# A nanobody against a DUF1508 domain-containing protein

The surface this nanobody covers is a stretch of β-strands and adjoining loops on a DUF1508 domain-containing protein from Amycolatopsis. Nothing here comes from an assay: structures and effects on binding are all model predictions.

Target: MKNADDRRPGNVRTPRFQLIGGHDGSTRWRLLGSNNVSLGLGVVDYRDSTECATAIQWLCRNLSRTRMDLTHLNGIQWRWVLHSGSGPIATATRPYGRKIEAKRGYERFVAAVGIAAESGSDGRILDWRAKYRLDSPP

Starting nanobody: EVQLVESGGGLVQAGGSLRLSCAASGSISSIFLEGWYRQAPGKQRVVVASITSDGTAIYSNSVKGRFTISRDNAKNTVYLQMNSLKPEDTAVYYCWLLDDDLNSYWGQGTQVTVSS

The predicted pose of the binder on its target:
Amino acid sequence: MKNADDRRPGNVRTPRFQLIGGHDGSTRWRLLGSNNVSLGLGVVDYRDSTECATAIQWLCRNLSRTRMDLTHLNGIQWRWVLHSGSGPIATATRPYGRKIEAKRGYERFVAAVGIAAESGSDGRILDWRAKYRLDSPP
Amino acid sequence: EVQLVESGGGLVQAGGSLRLSCAASGSISSIFLEGWYRQAPGKQRVVVASITSDGTAIYSNSVKGRFTISRDNAKNTVYLQMNSLKPEDTAVYYCWLLDDDLNSYWGQGTQVTVSS
Repeated sequence: MKNADDRRPGNVRTPRFQLIGGHDGSTRWRLLGSNNVSLGLGVVDYRDSTECATAIQWLCRNLSRTRMDLTHLNGIQWRWVLHSGSGPIATATRPYGRKIEAKRGYERFVAAVGIAAESGSDGRILDWRAKYRLDSPP
Repeated sequence: EVQLVESGGGLVQAGGSLRLSCAASGSISSIFLEGWYRQAPGKQRVVVASITSDGTAIYSNSVKGRFTISRDNAKNTVYLQMNSLKPEDTAVYYCWLLDDDLNSYWGQGTQVTVSS
């Protein structure tokens, strides 16, 4: 089942952050693109949704203070990794077959962060996304 | 499940050296990213060095030129060679691993104390 907001009027889906809850109360985030595909995933385990939202807001405001590195996995695949002074903070949701594809994936992630920040979809309004509610299943 | 065990910490005089080791065991899928973090009393845990599965190393500015991270793939062990140690390097050092499924794992930490 697809995410419920795939079919909005005007066929424009705003890139946005979505919180992902663990069964132990921890929280991570993902960034959804305009086609509802996950462009990136936070790699830090936050204590609760408030800390996670704060980290999202920091990222939106401080992207220029981050550094990206392309990682070659098993000699076959590539994944981008985003670093802050606190360590790695985000990575591509999936690996790519070519280095250029991973770089382009990062560029889409960065563009989506900017759009989410400008539209107010930077985690200020917490959304325990339909993916974790009964109307999320495929 | 992956378990990380650090070793090699201890007490050392300023200017001295230590080598930390982190052995990974358990049901390890492909390793994506590994690193060393440290936490001084009352401070946030921060990155010291990280290394990708393809061997690219990244260092915090405070340790560049003094610390070297390396990996022995055959032993699933990552090392942190710490030279020219300073009192401000005093901290608990934690090993960290991120696998291809984006699960993160932390070691229990090893104390490094640098006396002046």

Numbering runs sequentially along each chain, not by an antibody scheme. Each variant is compared with the parent, the best design so far. Changed residues belong to the nanobody, and the residues they touch belong to the target.

## CDR3 and CDR1 against the strands

Q: Leu98 in CDR3 packs on target Val43. What does L98E do?

A: The change is computed to be unfavorable, and the parent stays. No reliable pose emerges, probably because a carboxylate is costly to bury against valine.

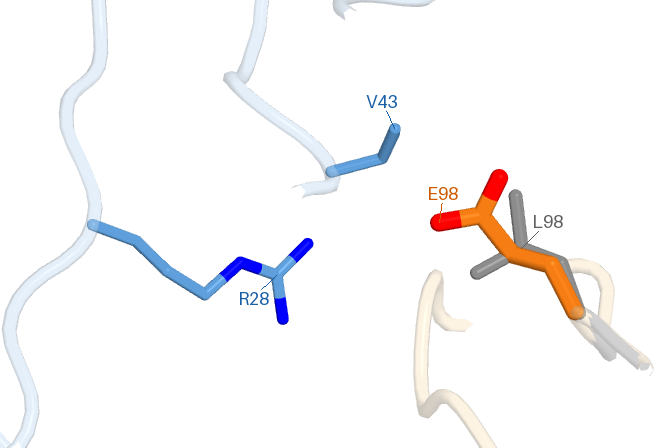
L98E laid onto the parent's pose near target Arg28 and Val43, with the old side chain gray, the new one orange and target residues blue. These views use one predicted model apiece and draw its polar contacts as dashes; only those that persist from model to model count as bonds in the text.

Q: Phe32 in CDR1 lies against Thr71, Leu73, Arg79, Val81 and Thr91. How does F32K fare?

A: It is computed to be strongly unfavorable and is dropped. The model cannot place it confidently. Lysine likely brings a positive charge into a largely nonpolar patch beside Arg79.

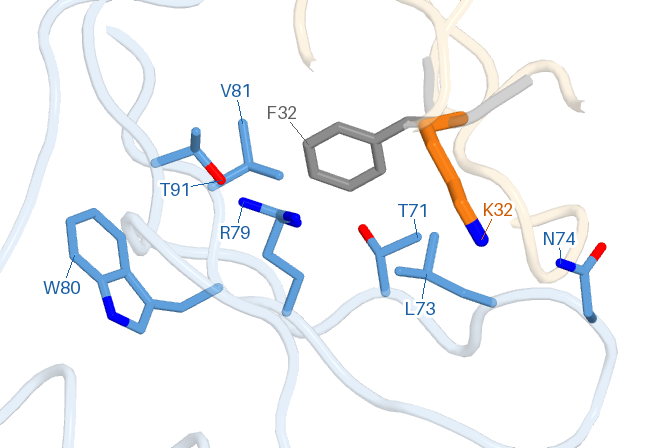
F32K laid onto the parent's pose near target Leu73, Arg79 and Val81.

Q: Ser50 in CDR2 grazes His83, while Leu102 in CDR3 packs on Leu41, Arg79 and Thr91 and hydrogen-bonds through its backbone to Arg28. What about S50T with L102Y?

A: Together they are computed to be very unfavorable, so neither is kept. The pose is uncertain. Tyrosine may be too bulky here, but the two effects cannot be separated.

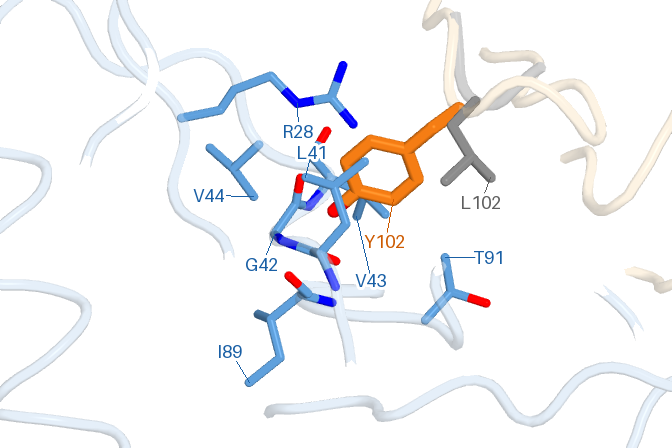
L102Y laid onto the parent's pose near target Arg28, Leu41 and Thr91.

Q: And L102K alone, at that same Leu41, Arg79 and Thr91 patch?

A: This too is computed to be strongly unfavorable, leaving the parent in place. No dependable pose results. Between Arg28 and Arg79, a compact, uncharged side chain probably fits best.

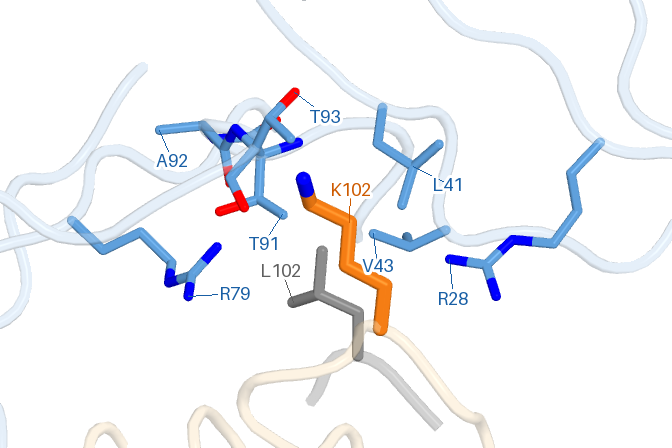
L102K laid onto the parent's pose near target Arg28, Leu41 and Arg79.

## CDR2 and its neighbors along the target's Thr71 and His83 strands

Q: Phe32 covers the patch around Arg79, and Asp54 in CDR2 packs on His72 and hydrogen-bonds to its backbone. What follows from F32V with D54S?

A: The pair is computed to be favorable and becomes the parent. Val32 retains only Arg79, while Ser54 keeps the His72 backbone bond and adds hydrogen bonds to Thr71. Nanobody Ser53 also bonds to Thr71, and nanobody Asp100 gains a salt bridge with Arg79. Smaller side chains may let the loops settle closer, though neither change can claim the credit alone.

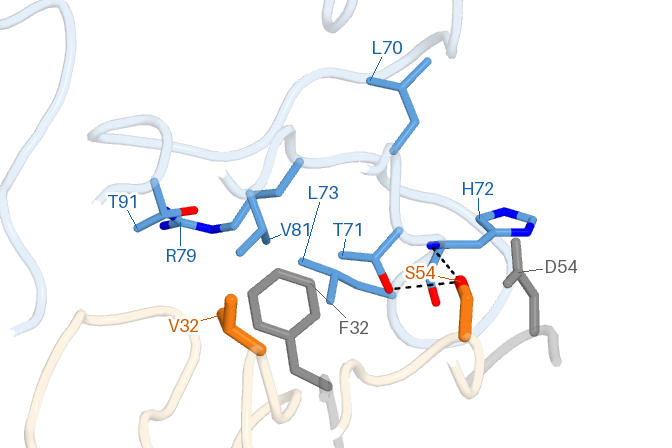
F32V and D54S near target Thr71, His72 and Arg79.

Q: Thr52 in CDR2 brushes Asp69, Thr71 and His83, and Asn103 in CDR3 has no lasting contact. How do T52K and N103D work out?

A: The result is computed to be markedly unfavorable, and both are discarded. No trustworthy pose appears. A long lysine may crowd the strands, though Asp103 could contribute.

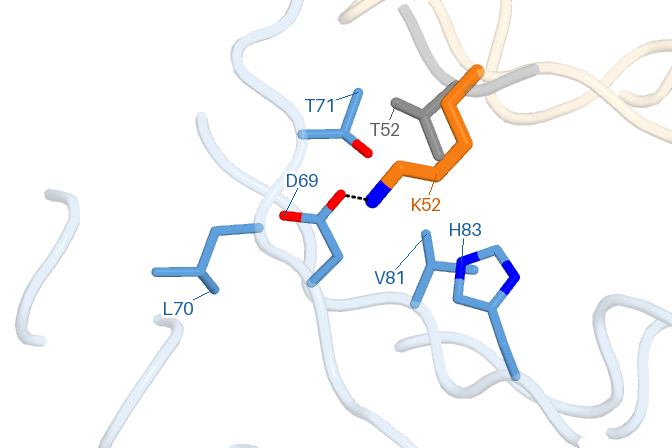
T52K near target Asp69, Thr71 and His83.

Q: Ile58 in CDR2 rests on Arg67 and His83. What does I58W bring?

A: Tryptophan is computed to be favorable and is carried forward. It gives up Arg67, keeps His83 and reaches Ser86 and Gly87. Its flat ring plausibly suits a loop whose small residues leave backbone exposed.

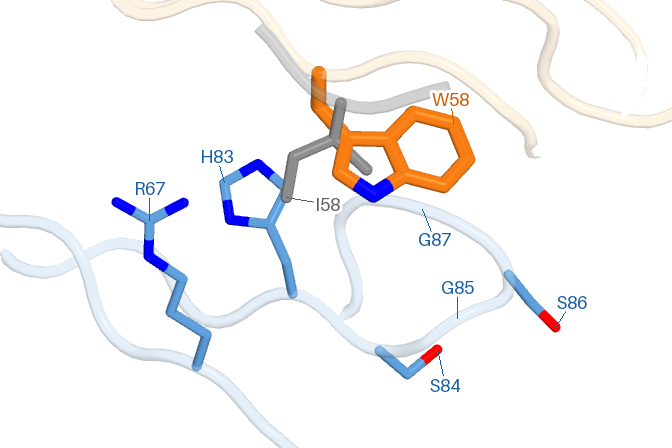
I58W near target His83, Ser86 and Gly87.

Q: In CDR1, Val32 packs on Arg79, and Leu33 on Val81 and Pro88. What happens with V32I and L33K?

A: The combination is computed to be highly unfavorable, and the parent stands. Its placement is unresolved. Lysine against valine and proline is the likelier culprit, but isoleucine is not tested separately.

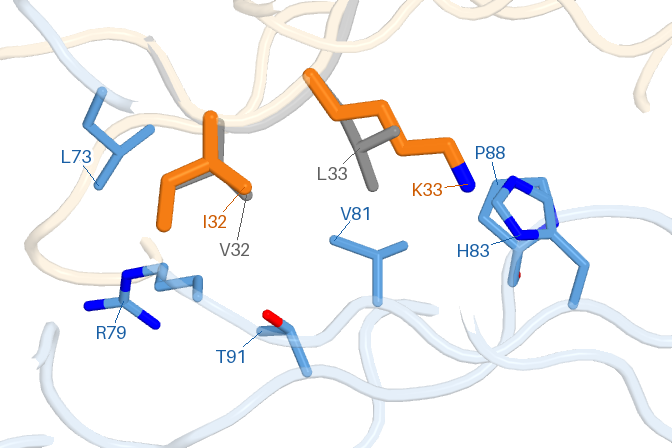
V32I and L33K laid onto the parent's pose near target Arg79, Val81 and Pro88.

Q: Thr52 now hydrogen-bonds to Thr71. Where does T52Y lead?

A: To a variant computed to be strongly unfavorable, which is set aside. Tyr52 bonds to Asp69 and His83 and packs on Asp69, Thr71 and Val81. However, nanobody Ser53 loses its backbone bond to Thr71, and nanobody Leu33 and Ser50 lose packing. As with lysine, a large side chain may wedge the surfaces apart despite making contacts of its own.

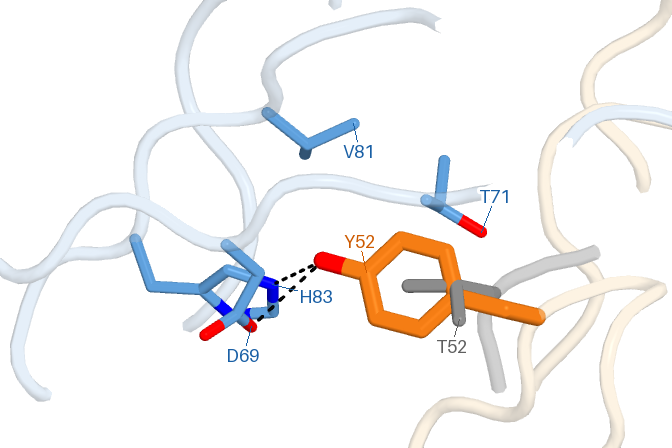
T52Y near target Asp69, Thr71, Val81 and His83.

## The target's Arg79, Asn74 and Pro88 surfaces

Q: Ser50 packs on Pro88. Asp100 in CDR3 touches Pro95 and holds Arg79 by a salt bridge and a backbone hydrogen bond. What of S50A with D100G?

A: These changes are computed to be very unfavorable and go no further. Ala50 still meets Pro88, but Gly100 keeps only the backbone bond, and nanobody Leu102 loses its bond to Arg28. Losing the charge pair and loosening CDR3 is a plausible cause, although the changes are not isolated.

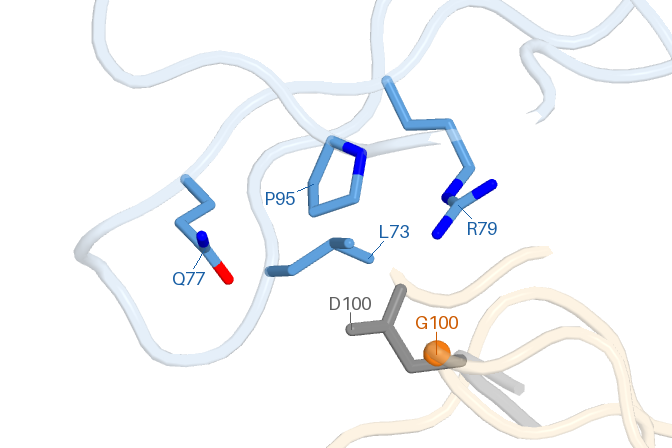
D100G near target Arg79 and Pro95.

Q: Ser30 in CDR1 hydrogen-bonds to Asn74, and Leu33 sits on Val81 and Pro88. How do S30G and L33F compare?

A: They are computed to be about neutral, so the parent is retained. Gly30 makes no steady contact, while Phe33 adds His83. A gain and a loss may cancel, or both may matter little.

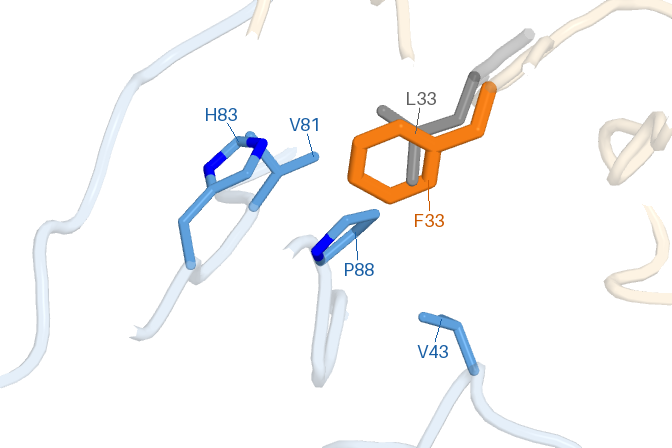
L33F near target Val81, His83 and Pro88.

Q: Ser53 in CDR2 hydrogen-bonds to Thr71 and the His72 backbone. What does S53D do?

A: Aspartate is computed to be strongly unfavorable and is not adopted. It bonds to the Asn74 backbone instead, and neighboring Ser54 loses its His72 bond. Unlike serine's hydroxyl, a carboxylate cannot donate a hydrogen bond, which may unravel this network.

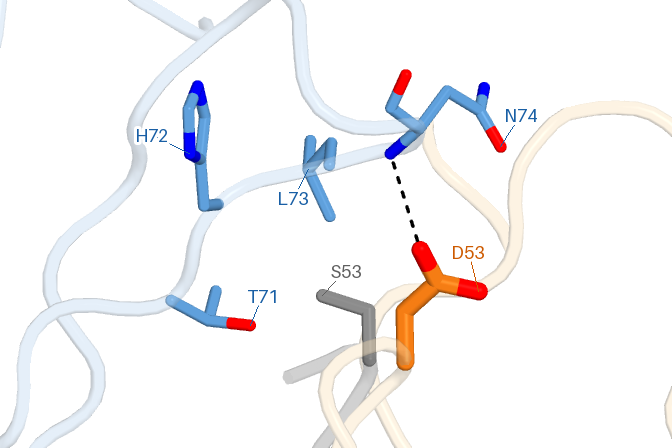
S53D near target Thr71, His72 and Asn74.

Q: In CDR3, Trp96 packs on Pro88 and Leu98 on Val43. What if W96L accompanies L98E?

A: The variant is computed to be severely unfavorable, and the parent remains. No convincing pose is found. L98E already hurts alone, and shrinking Trp96 may remove further nonpolar cover.

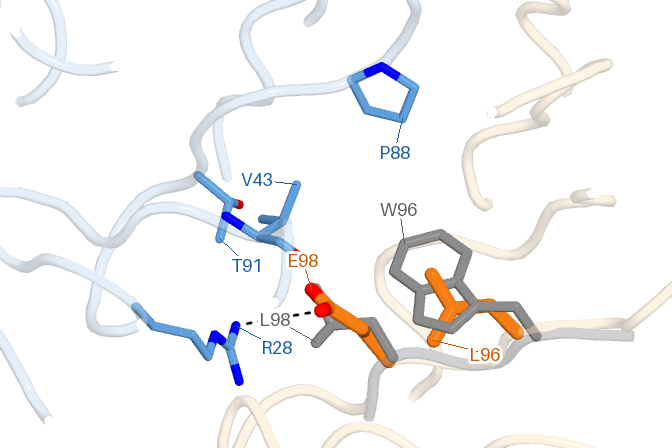
W96L and L98E near target Val43 and Pro88.

Q: Back at Leu33, on Val81 and Pro88, what is the effect of L33W?

A: This change is computed to be favorable and joins the parent. Trp33 keeps both contacts and adds Leu82 and His83. Nanobody Val32 gains Leu73, and framework Val47 gains Ser86 and Gly87, though a few contacts elsewhere lapse. The broad indole probably fills this patch more fully than leucine or phenylalanine.

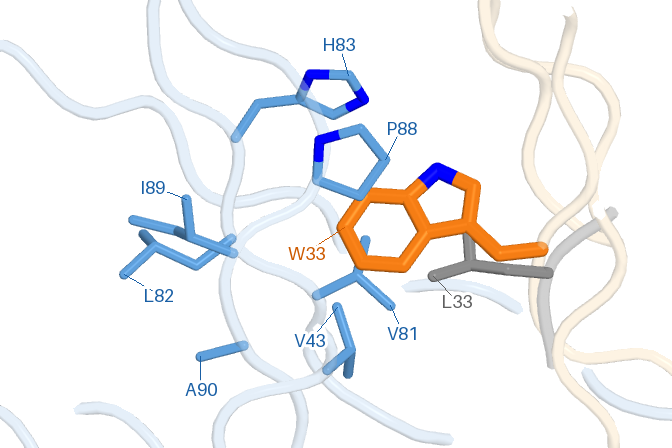
L33W near target Val81, Leu82, His83 and Pro88.

## The rim of the interface

Q: Ser54 hydrogen-bonds to Thr71 and the His72 backbone. How does S54M fare?

A: It is computed to make little difference, and serine stays. Met54 keeps the backbone bond to Thr71 and packs on Thr71, His72 and Trp78, perhaps offsetting the lost hydroxyl bonds.

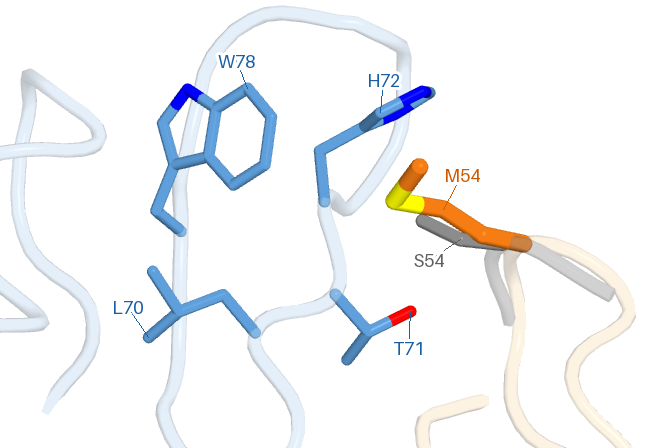
S54M near target Thr71, His72 and Trp78.

Q: Ser104 in CDR3 only skims Arg28, Val43 and Asp45. What about S104A?

A: Alanine is computed to be unfavorable, so serine is kept. Ala104 just grazes Asp45. Such faint contacts do not explain the result.

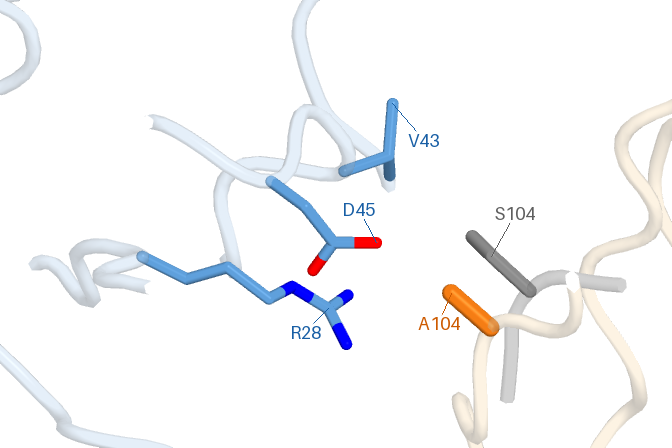
S104A near target Arg28, Val43 and Asp45.

## The whole interface

The best design carries F32V, L33W, D54S and I58W. It is computed to be far more favorable than the start, with a confidently predicted interface.

Final nanobody: EVQLVESGGGLVQAGGSLRLSCAASGSISSIVWEGWYRQAPGKQRVVVASITSSGTAWYSNSVKGRFTISRDNAKNTVYLQMNSLKPEDTAVYYCWLLDDDLNSYWGQGTQVTVSS

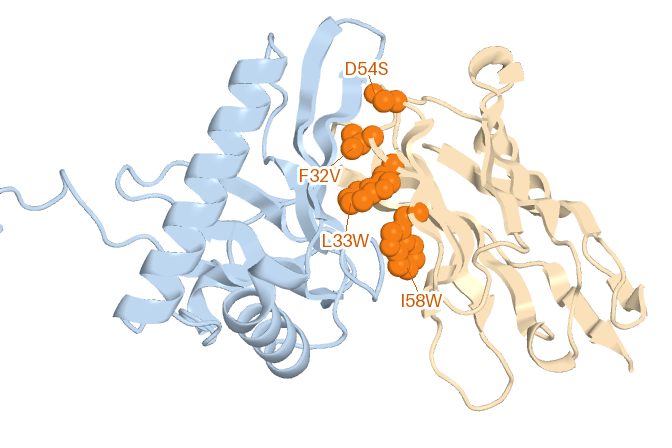
The final complex, with the target pale blue, the nanobody pale orange and side chains that differ from the start as orange spheres.

The predictions favor nonpolar cover over the target's strands and Pro88 loop. That means tryptophans at nanobody positions 33 and 58 flanking target His83, Trp96 and Leu98 over target Pro88 and Val43, Val32 against target Leu73 and Arg79, and Leu102 against target Leu41 and Thr91.

Along target Thr71 and His72, they favor small hydroxyl side chains at nanobody positions 52 and 53, while position 54 accepts serine or methionine. They also support keeping nanobody Asp100 paired with target Arg79, and retaining nanobody Ser104.

They disfavor charge at nanobody positions 32, 53, 98 and 102, and bulk at 52. On evidence from paired changes only, lysine at 33 and tyrosine at 102 also look best avoided.